# Substitutions in a minibinder against a Ferrimonas DUF2787 protein

The target is a DUF2787 family protein from an unclassified Ferrimonas, or possibly one domain of it.

Target sequence: MTQIAHIDTTGLPFRLKLSLLRQLEFHLAEVLRTWPSSTSLTLNYRDPSYSSATGGYHPVEIRLERYGAKGSWRLCYITDFAYFGDGPHVELAKELDFDFTSGVGYQAYAGEHPIRRCLQLFRLWEANFLHYLSNGVYQMQSSIDCPHQN

The starting design, an 85-residue minibinder: MRSREEIEREFAERLERIKDRALEEGDIDGLFFYQKMRQLLSPIYPGTAPILRELLEEARERGLSEALIRFIEDYLAYAEEEEAR

Predicted starting complex, target first:
Amino acid sequence: MTQIAHIDTTGLPFRLKLSLLRQLEFHLAEVLRTWPSSTSLTLNYRDPSYSSATGGYHPVEIRLERYGAKGSWRLCYITDFAYFGDGPHVELAKELDFDFTSGVGYQAYAGEHPIRRCLQLFRLWEANFLHYLSNGVYQMQSSIDCPHQN
Amino acid sequence: MRSREEIEREFAERLERIKDRALEEGDIDGLFFYQKMRQLLSPIYPGTAPILRELLEEARERGLSEALIRFIEDYLAYAEEEEAR
Repeated sequence: MTQIAHIDTTGLPFRLKLSLLRQLEFHLAEVLRTWPSSTSLTLNYRDPSYSSATGGYHPVEIRLERYGAKGSWRLCYITDFAYFGDGPHVELAKELDFDFTSGVGYQAYAGEHPIRRCLQLFRLWEANFLHYLSNGVYQMQSSIDCPHQN
Repeated sequence: MRSREEIEREFAERLERIKDRALEEGDIDGLFFYQKMRQLLSPIYPGTAPILRELLEEARERGLSEALIRFIEDYLAYAEEEEAR
């Protein structure tokens, strides 16, 4: 039986598409079946064939948190990654970051800006991400906050 | 004749040169549009052309570089041809 999970979008600077919200809630609920007491987790979406040589679908990381086991979940950030450089200096690094907690958007080469300036870019990312999800291009993995912060 | 993959690679390379020029000139608005265009160089899907039309109008309104405006025009034409197939 899938656990129902709710993400509270009150106060977000962008209205999420309903389909994005439902996809995130579905993946969140699946993680909570294994880790029902978790108050934080990260969803990672990866195309295993993505490489700097052949391209592919850029990895995505999405962070969710709640206050206490009974609180509603909140969307903390969405990060998109890409390979940068060429030859021996190729690295996978942040390309886009929508940090809803701090109110900052990041764009490679353009730096950090108030997140409200990033609305059109978020809409484009969102449309692409939903299209790619529907085509099954990602392997999704999840991690809970590792107490190893220990 | 060029394949779809070759045409799209050429668009991607052209866009990277536009980004390099914008970096050299400190053109922050151009860099914002570079990232938007980079997201649209993903496989074309329904809805790409309307988005490109909106971006083109905004680019003209904001007075972005001729290179970027021409790029958006050319890519829009390509997207319209691909969506008509």

The site combines a helical face of the target, running from R117 to Y132, with neighboring strand and loop residues, including E95, L96 and Q107 to A110. The binder meets it mainly through helix 2, with additions from helices 1 and 3 and a loop. However plausible they look, the structures and binding effects here are all computed, not measured. Each step modifies the incumbent, the best design so far, and is compared with it.

## 1. L23W/Q39S/L55Y

Once L23W/Q39S/L55Y is in the sequence, predicted affinity is much lower. In the incumbent, L23 rests on target Y109, Q39 lies against target L96, and L55 grazes target Q120. The variant has no reliable pose, so crowding from the aromatics cannot be separated from the shortening at 39.

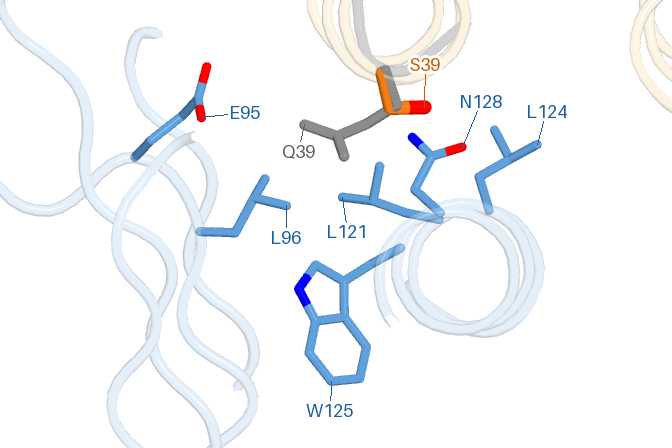
Q39S, overlaid on the incumbent's pose near target L96, L124 and N128, with the old side chain gray, the new one orange and target residues blue. Here and below, any dashes link polar atoms that lie close in one sampled model; the text goes by what most predictions agree on, which may be fewer bonds.

## 2. L40S

The thing to know about L40S is that it weakens the modelled interaction. The leucine in helix 2 packs against target L124, whereas serine only brushes L124 and N128. Binder Q35 trades its hydrogen bond to target E95 for the A108 backbone, and binder D29 loses its salt bridge to target R117. A small polar group probably covers L124 poorly.

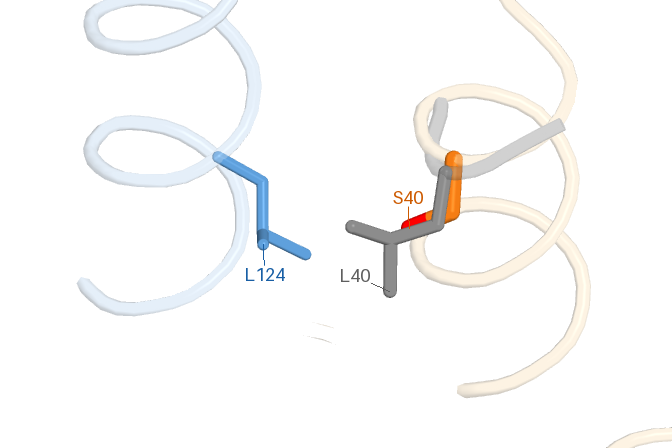
L40S beside target L124.

## 3. Q39I

Q39I in the binder is expected to lower affinity. Isoleucine keeps the contact with target L96 and adds L124, W125 and N128, but the binder's backbone hydrogen bond to N128 disappears. So do the D29 salt bridge and binder L31's contact with target A110. A branched, nonpolar side chain may seat helix 2 less well despite touching more.

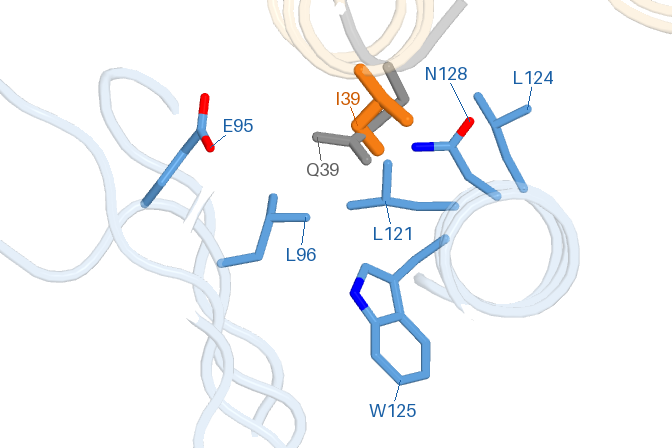
Q39I among target L96, L124, W125 and N128.

## 4. L23I/I28M/Q35R

If the binder undergoes L23I/I28M/Q35R, the complex is predicted to form far less readily. Binder I28 is peripheral, while Q35 sits centrally, hydrogen bonded to target E95 and lying against L96 and L121. Arginine may be too long there, but no dependable pose emerges and the three substitutions are not separated.

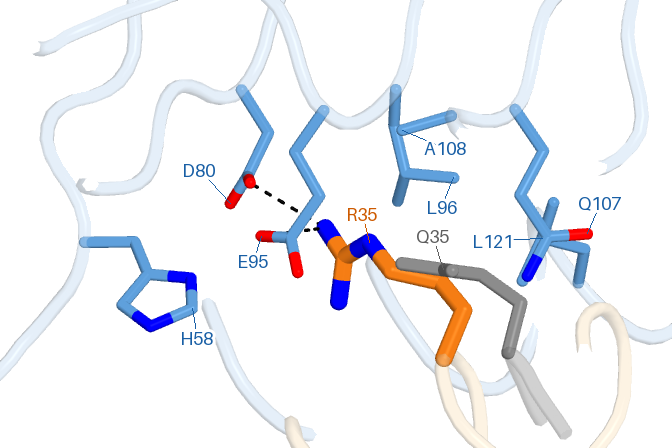
Q35R near target E95, L96 and L121.

## 5. S42F

With S42F in place, computed affinity is lower. The serine, at the end of helix 2, hydrogen bonds to target Y132. Phenylalanine cannot make that bond and finds no lasting contact in exchange, which suggests this spot needs a polar partner.

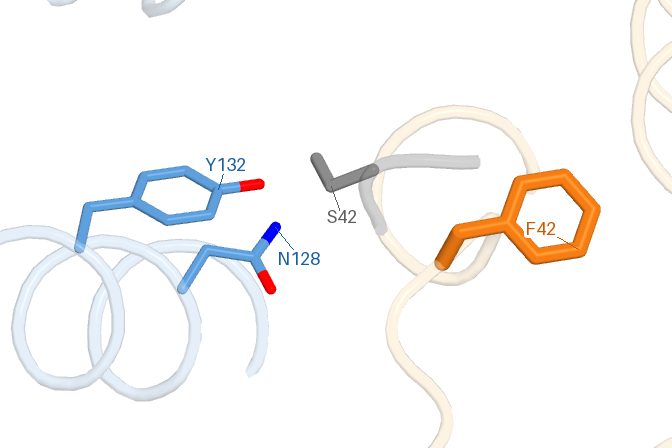
S42F near target N128 and Y132.

## 6. K36T

K36T weakens the predicted interaction. Lysine hydrogen bonds to target Q120 and lays its carbon chain along Q120 and L124, while threonine hardly reaches L124. The binder shifts, picking up target L121, Y83 and H58 but losing A110, H113 and the R117 salt bridge. Lysine's reach seems to hold helix 2 in register.

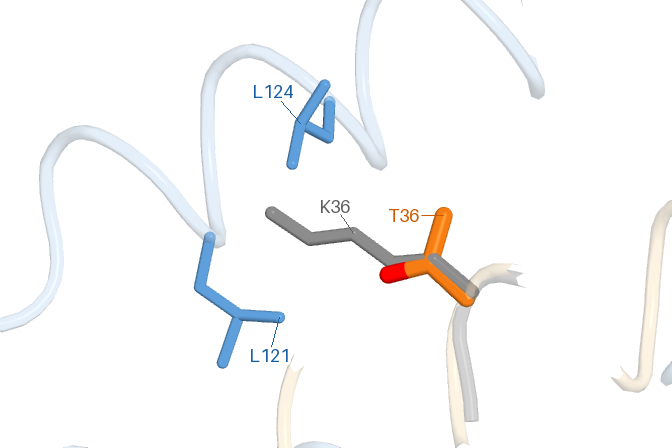
K36T near target L121 and L124, with the old binder overlaid on the new pose.

## 7. Q35H

Q35H is expected to raise affinity. Histidine gives up the hydrogen bond to target E95, keeps L96 and L121, packs against Q107 and A108, and hydrogen bonds to the A108 backbone. Binder Q39 also gains target W125. A compact polar ring plausibly fills this space better than a flexible amide. The variant becomes the incumbent.

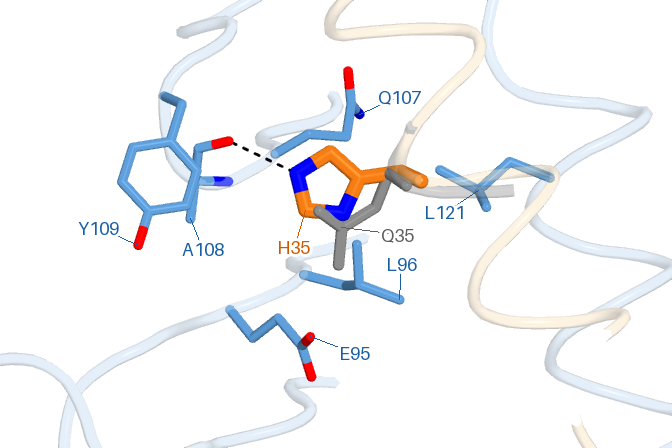
Q35H among target L96, Q107, A108 and L121.

## 8. K36A/R38L/Q39V

If the binder takes on K36A/R38L/Q39V, the modelled complex forms much less readily. The substitutions remove the side chains that bond to target Q120, E95 and N128, respectively, and the binder finds no trustworthy placement. The result agrees with steps 3 and 6, but does not isolate the R38 salt bridge.

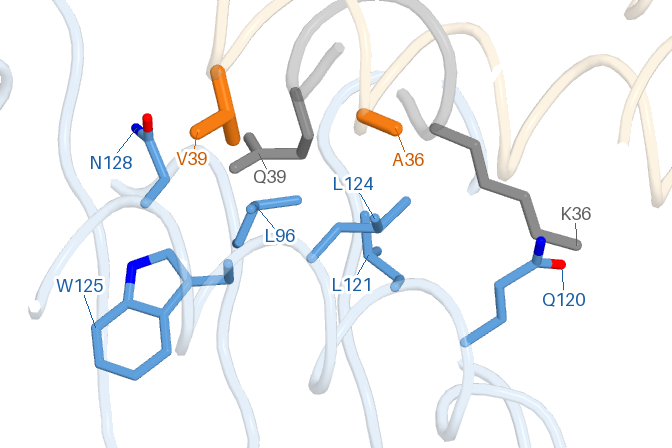
Q39V and K36A near target Q120, L124, W125 and N128.

## 9. F32H/Q39D/I51M

Once F32H/Q39D/I51M is introduced, predicted affinity falls sharply. In the incumbent, F32 spans target Q107, H113, R117 and C118, and both Q39 and I51 touch target L124. A more polar ring or a charge beside that leucine could be costly, but the pose is too uncertain to say.

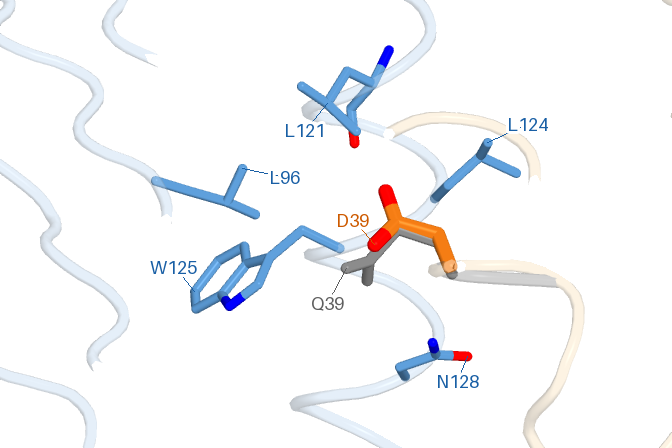
Q39D, overlaid on the incumbent's pose near target L124, W125 and N128.

## 10. L31F

The effect of L31F is to weaken the computed interaction greatly. This leucine in helix 2 fits against target Y109 and A110, and with phenylalanine no convincing pose remains. Both side chains are hydrophobic, so the likely problem is the ring's size or shape.

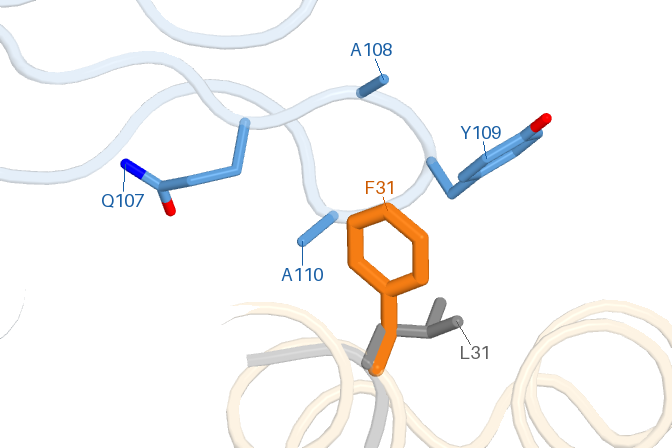
L31F, overlaid on the incumbent's pose near target Y109 and A110.

## 11. I51D

I51D is expected to lower affinity severely. Isoleucine reaches from helix 3 to target L124. With aspartate, the binder adopts a different pose, in which this residue meets target Y67. The cost of burying a charge beside L124 may drive the move.

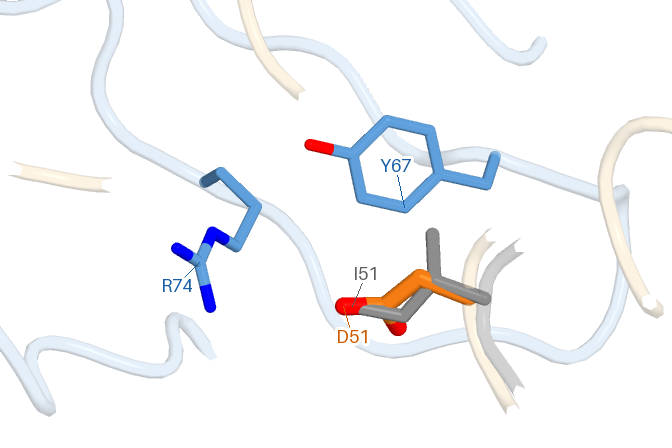
I51D near target Y67 and R74, with the old binder overlaid on the new pose.

## 12. F32E/R38Y/I51E

If the binder undergoes F32E/R38Y/I51E, the complex is predicted to form far less readily. Two hydrophobic contact residues become acidic, and the arginine paired with target E95 is lost. No credible pose results. The charge at 51 echoes step 11, though any of the three could contribute.

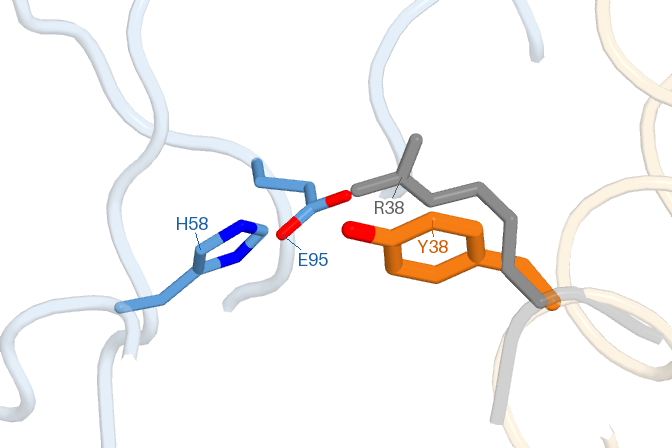
R38Y, overlaid on the incumbent's pose near target H58 and E95.

## 13. H35E/S42D/E54S

With H35E/S42D/E54S, modelled affinity is much lower. In the incumbent, S42 only skims target N128 and Y132, and E54 has no stable contact. That makes H35E the main suspect, since it replaces a well-packed ring with an acid near target E95. The variant's placement is unresolved, so this remains a guess.

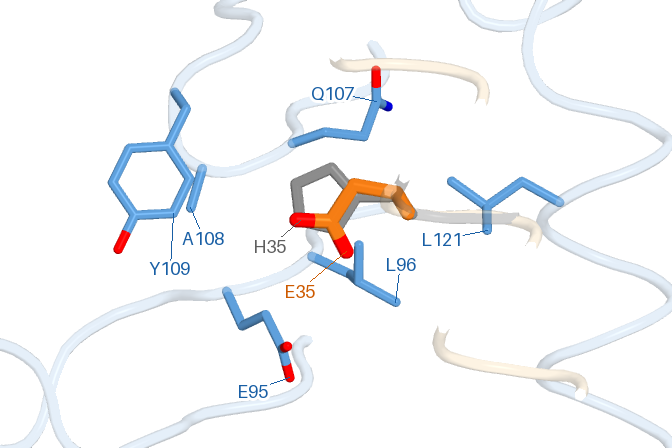
H35E, overlaid on the incumbent's pose near target E95, L96 and A108.

## 14. P43N

The thing to know about P43N is that it greatly strengthens the predicted interaction. The proline, in the loop after helix 2, scarcely meets target Y132, whereas asparagine hydrogen bonds to N128 and Y132. Binder F32 also gains target A110, and binder K36 gains target L121. An amide can both donate and accept, which likely suits this polar patch. P43N joins Q35H in the incumbent.

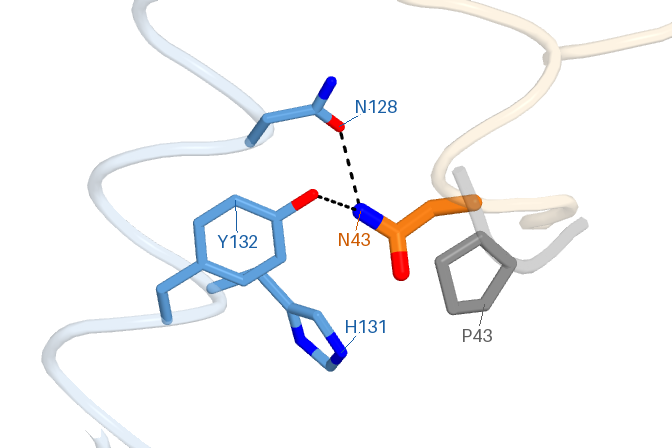
P43N near target N128, H131 and Y132.

## 15. L23V/S42Q/Y78H

L23V/S42Q/Y78H is expected to raise affinity. Valine preserves the contact with target Y109, and position 78 in helix 4 makes no consistent contact either way. Glutamine at 42 reaches farther than serine, hydrogen bonding to target N128 and Y132 and packing against N128. It is the likeliest contributor, although it is not tested alone. All three substitutions are carried forward.

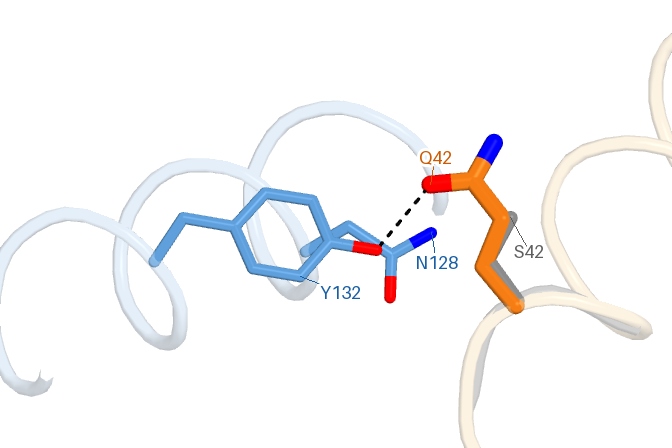
S42Q beside target N128 and Y132.

## 16. K19Y/Y34K/N43Q

If the binder acquires K19Y/Y34K/N43Q, the computed complex forms much less readily. Binder K19 and Y34 both lie against target Y109, and these substitutions swap their chemistries while lengthening the amide at 43. Either change could spoil the fit, and there is no reliable pose to distinguish them.

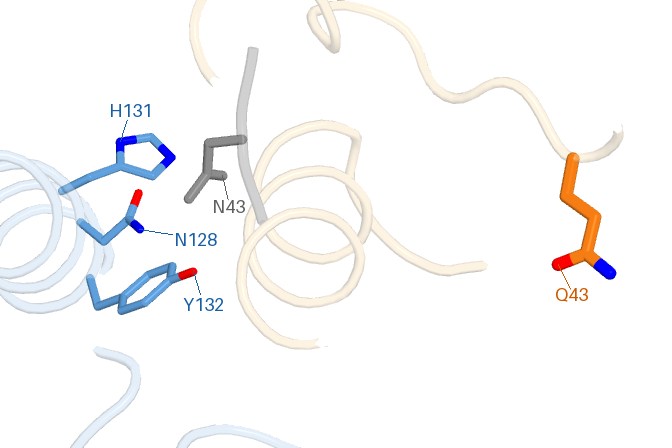
N43Q, overlaid on the incumbent's pose near target N128 and Y132.

## 17. F32M/Q39L/L40R

Once F32M/Q39L/L40R is in the sequence, predicted affinity is far lower. Methionine keeps target Q107 and H113 but loses A110 and R117. Leucine at 39 adds target L121 but forfeits the side-chain hydrogen bond to N128, and arginine brings a charge against target L124. Binder H35, Q42 and Y45 also lose contacts, so the damage appears distributed.

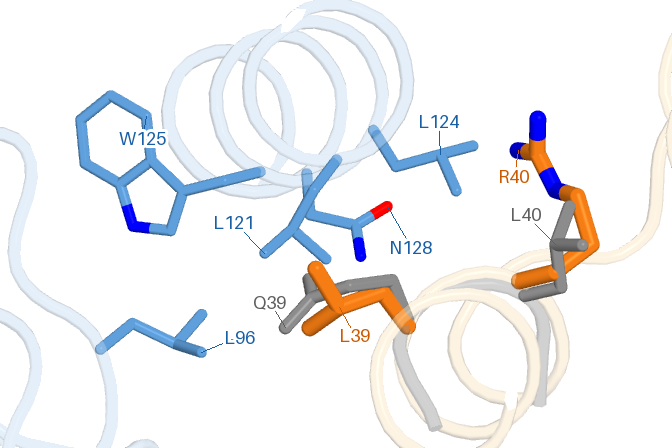
Q39L and L40R near target L121, L124, W125 and N128.

## 18. I51V

I51V leaves the modelled interaction about the same. The shorter valine only grazes target Q120 and L124. Together with step 11, this suggests that staying nonpolar matters more here than tight packing. The incumbent keeps I51.

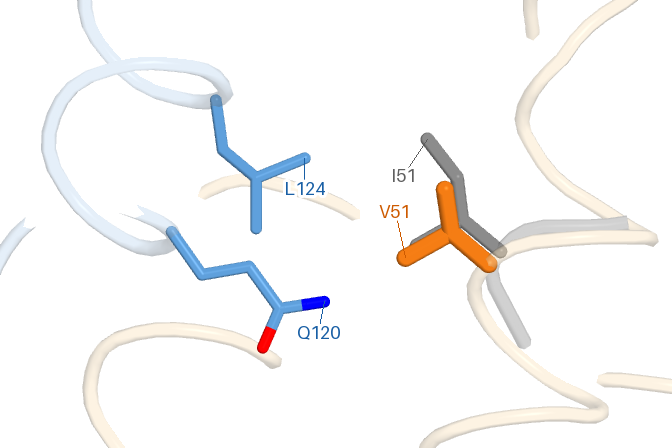
I51V near target Q120 and L124.

## 19. K19Y/F32V/H35Y

K19Y/F32V/H35Y is expected to lower affinity sharply. Valine shrinks the broad contact that binder F32 makes, tyrosine at 35 enlarges the ring beside the target A108 backbone, and K19Y adds bulk by target Y109. With no settled pose, the cause stays open.

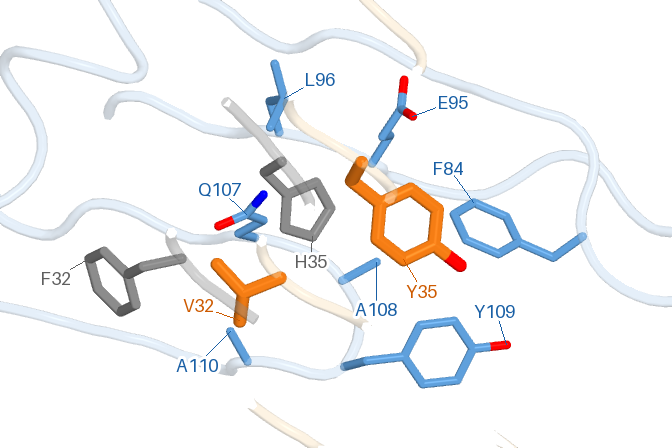
H35Y and F32V near target L96, Q107, A108 and A110.

## What this target wants from a binder

The best design comes from step 15 and carries L23V/Q35H/S42Q/P43N/Y78H. It is predicted to bind far better than the start, with a confidently modelled interface.

Its sequence: MRSREEIEREFAERLERIKDRAVEEGDIDGLFFYHKMRQLLQNIYPGTAPILRELLEEARERGLSEALIRFIEDYLAHAEEEEAR

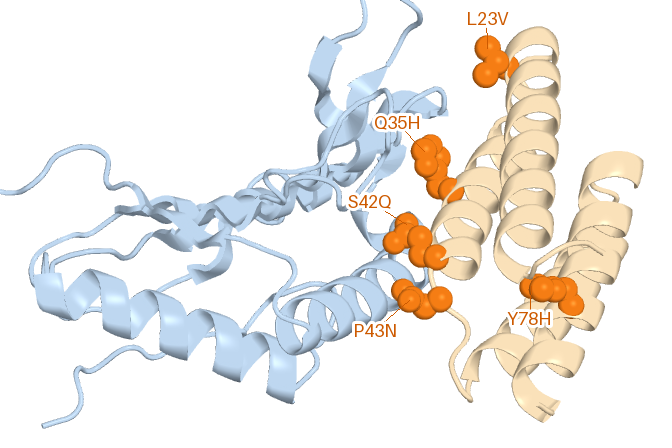
The whole final complex, with the target pale blue, the binder pale orange and side chains that differ from the start as orange spheres.

The predictions favor a helix 2 that combines close packing with well-placed hydrogen bonds. At one end, binder L31 fits against target Y109 and A110, while K19, V23 and Y34 also surround Y109. In the middle, the target favors a compact polar ring at 35, reaching the A108 backbone, and a long lysine at 36, reaching Q120. Target L124 prefers nonpolar cover from leucine at 40 and isoleucine or valine at 51. At the other end, target N128 and Y132 favor neutral amides, most clearly binder N43, supported by Q39 and Q42.

Binder F32 and the salt bridge from R38 to target E95 seem worth keeping, although they change only in combinations. The predictions argue against phenylalanine at 31 or 42, short polar side chains at 36 or 40, an acid at 51, and a hydrophobic replacement for Q39, even one that touches more of the target.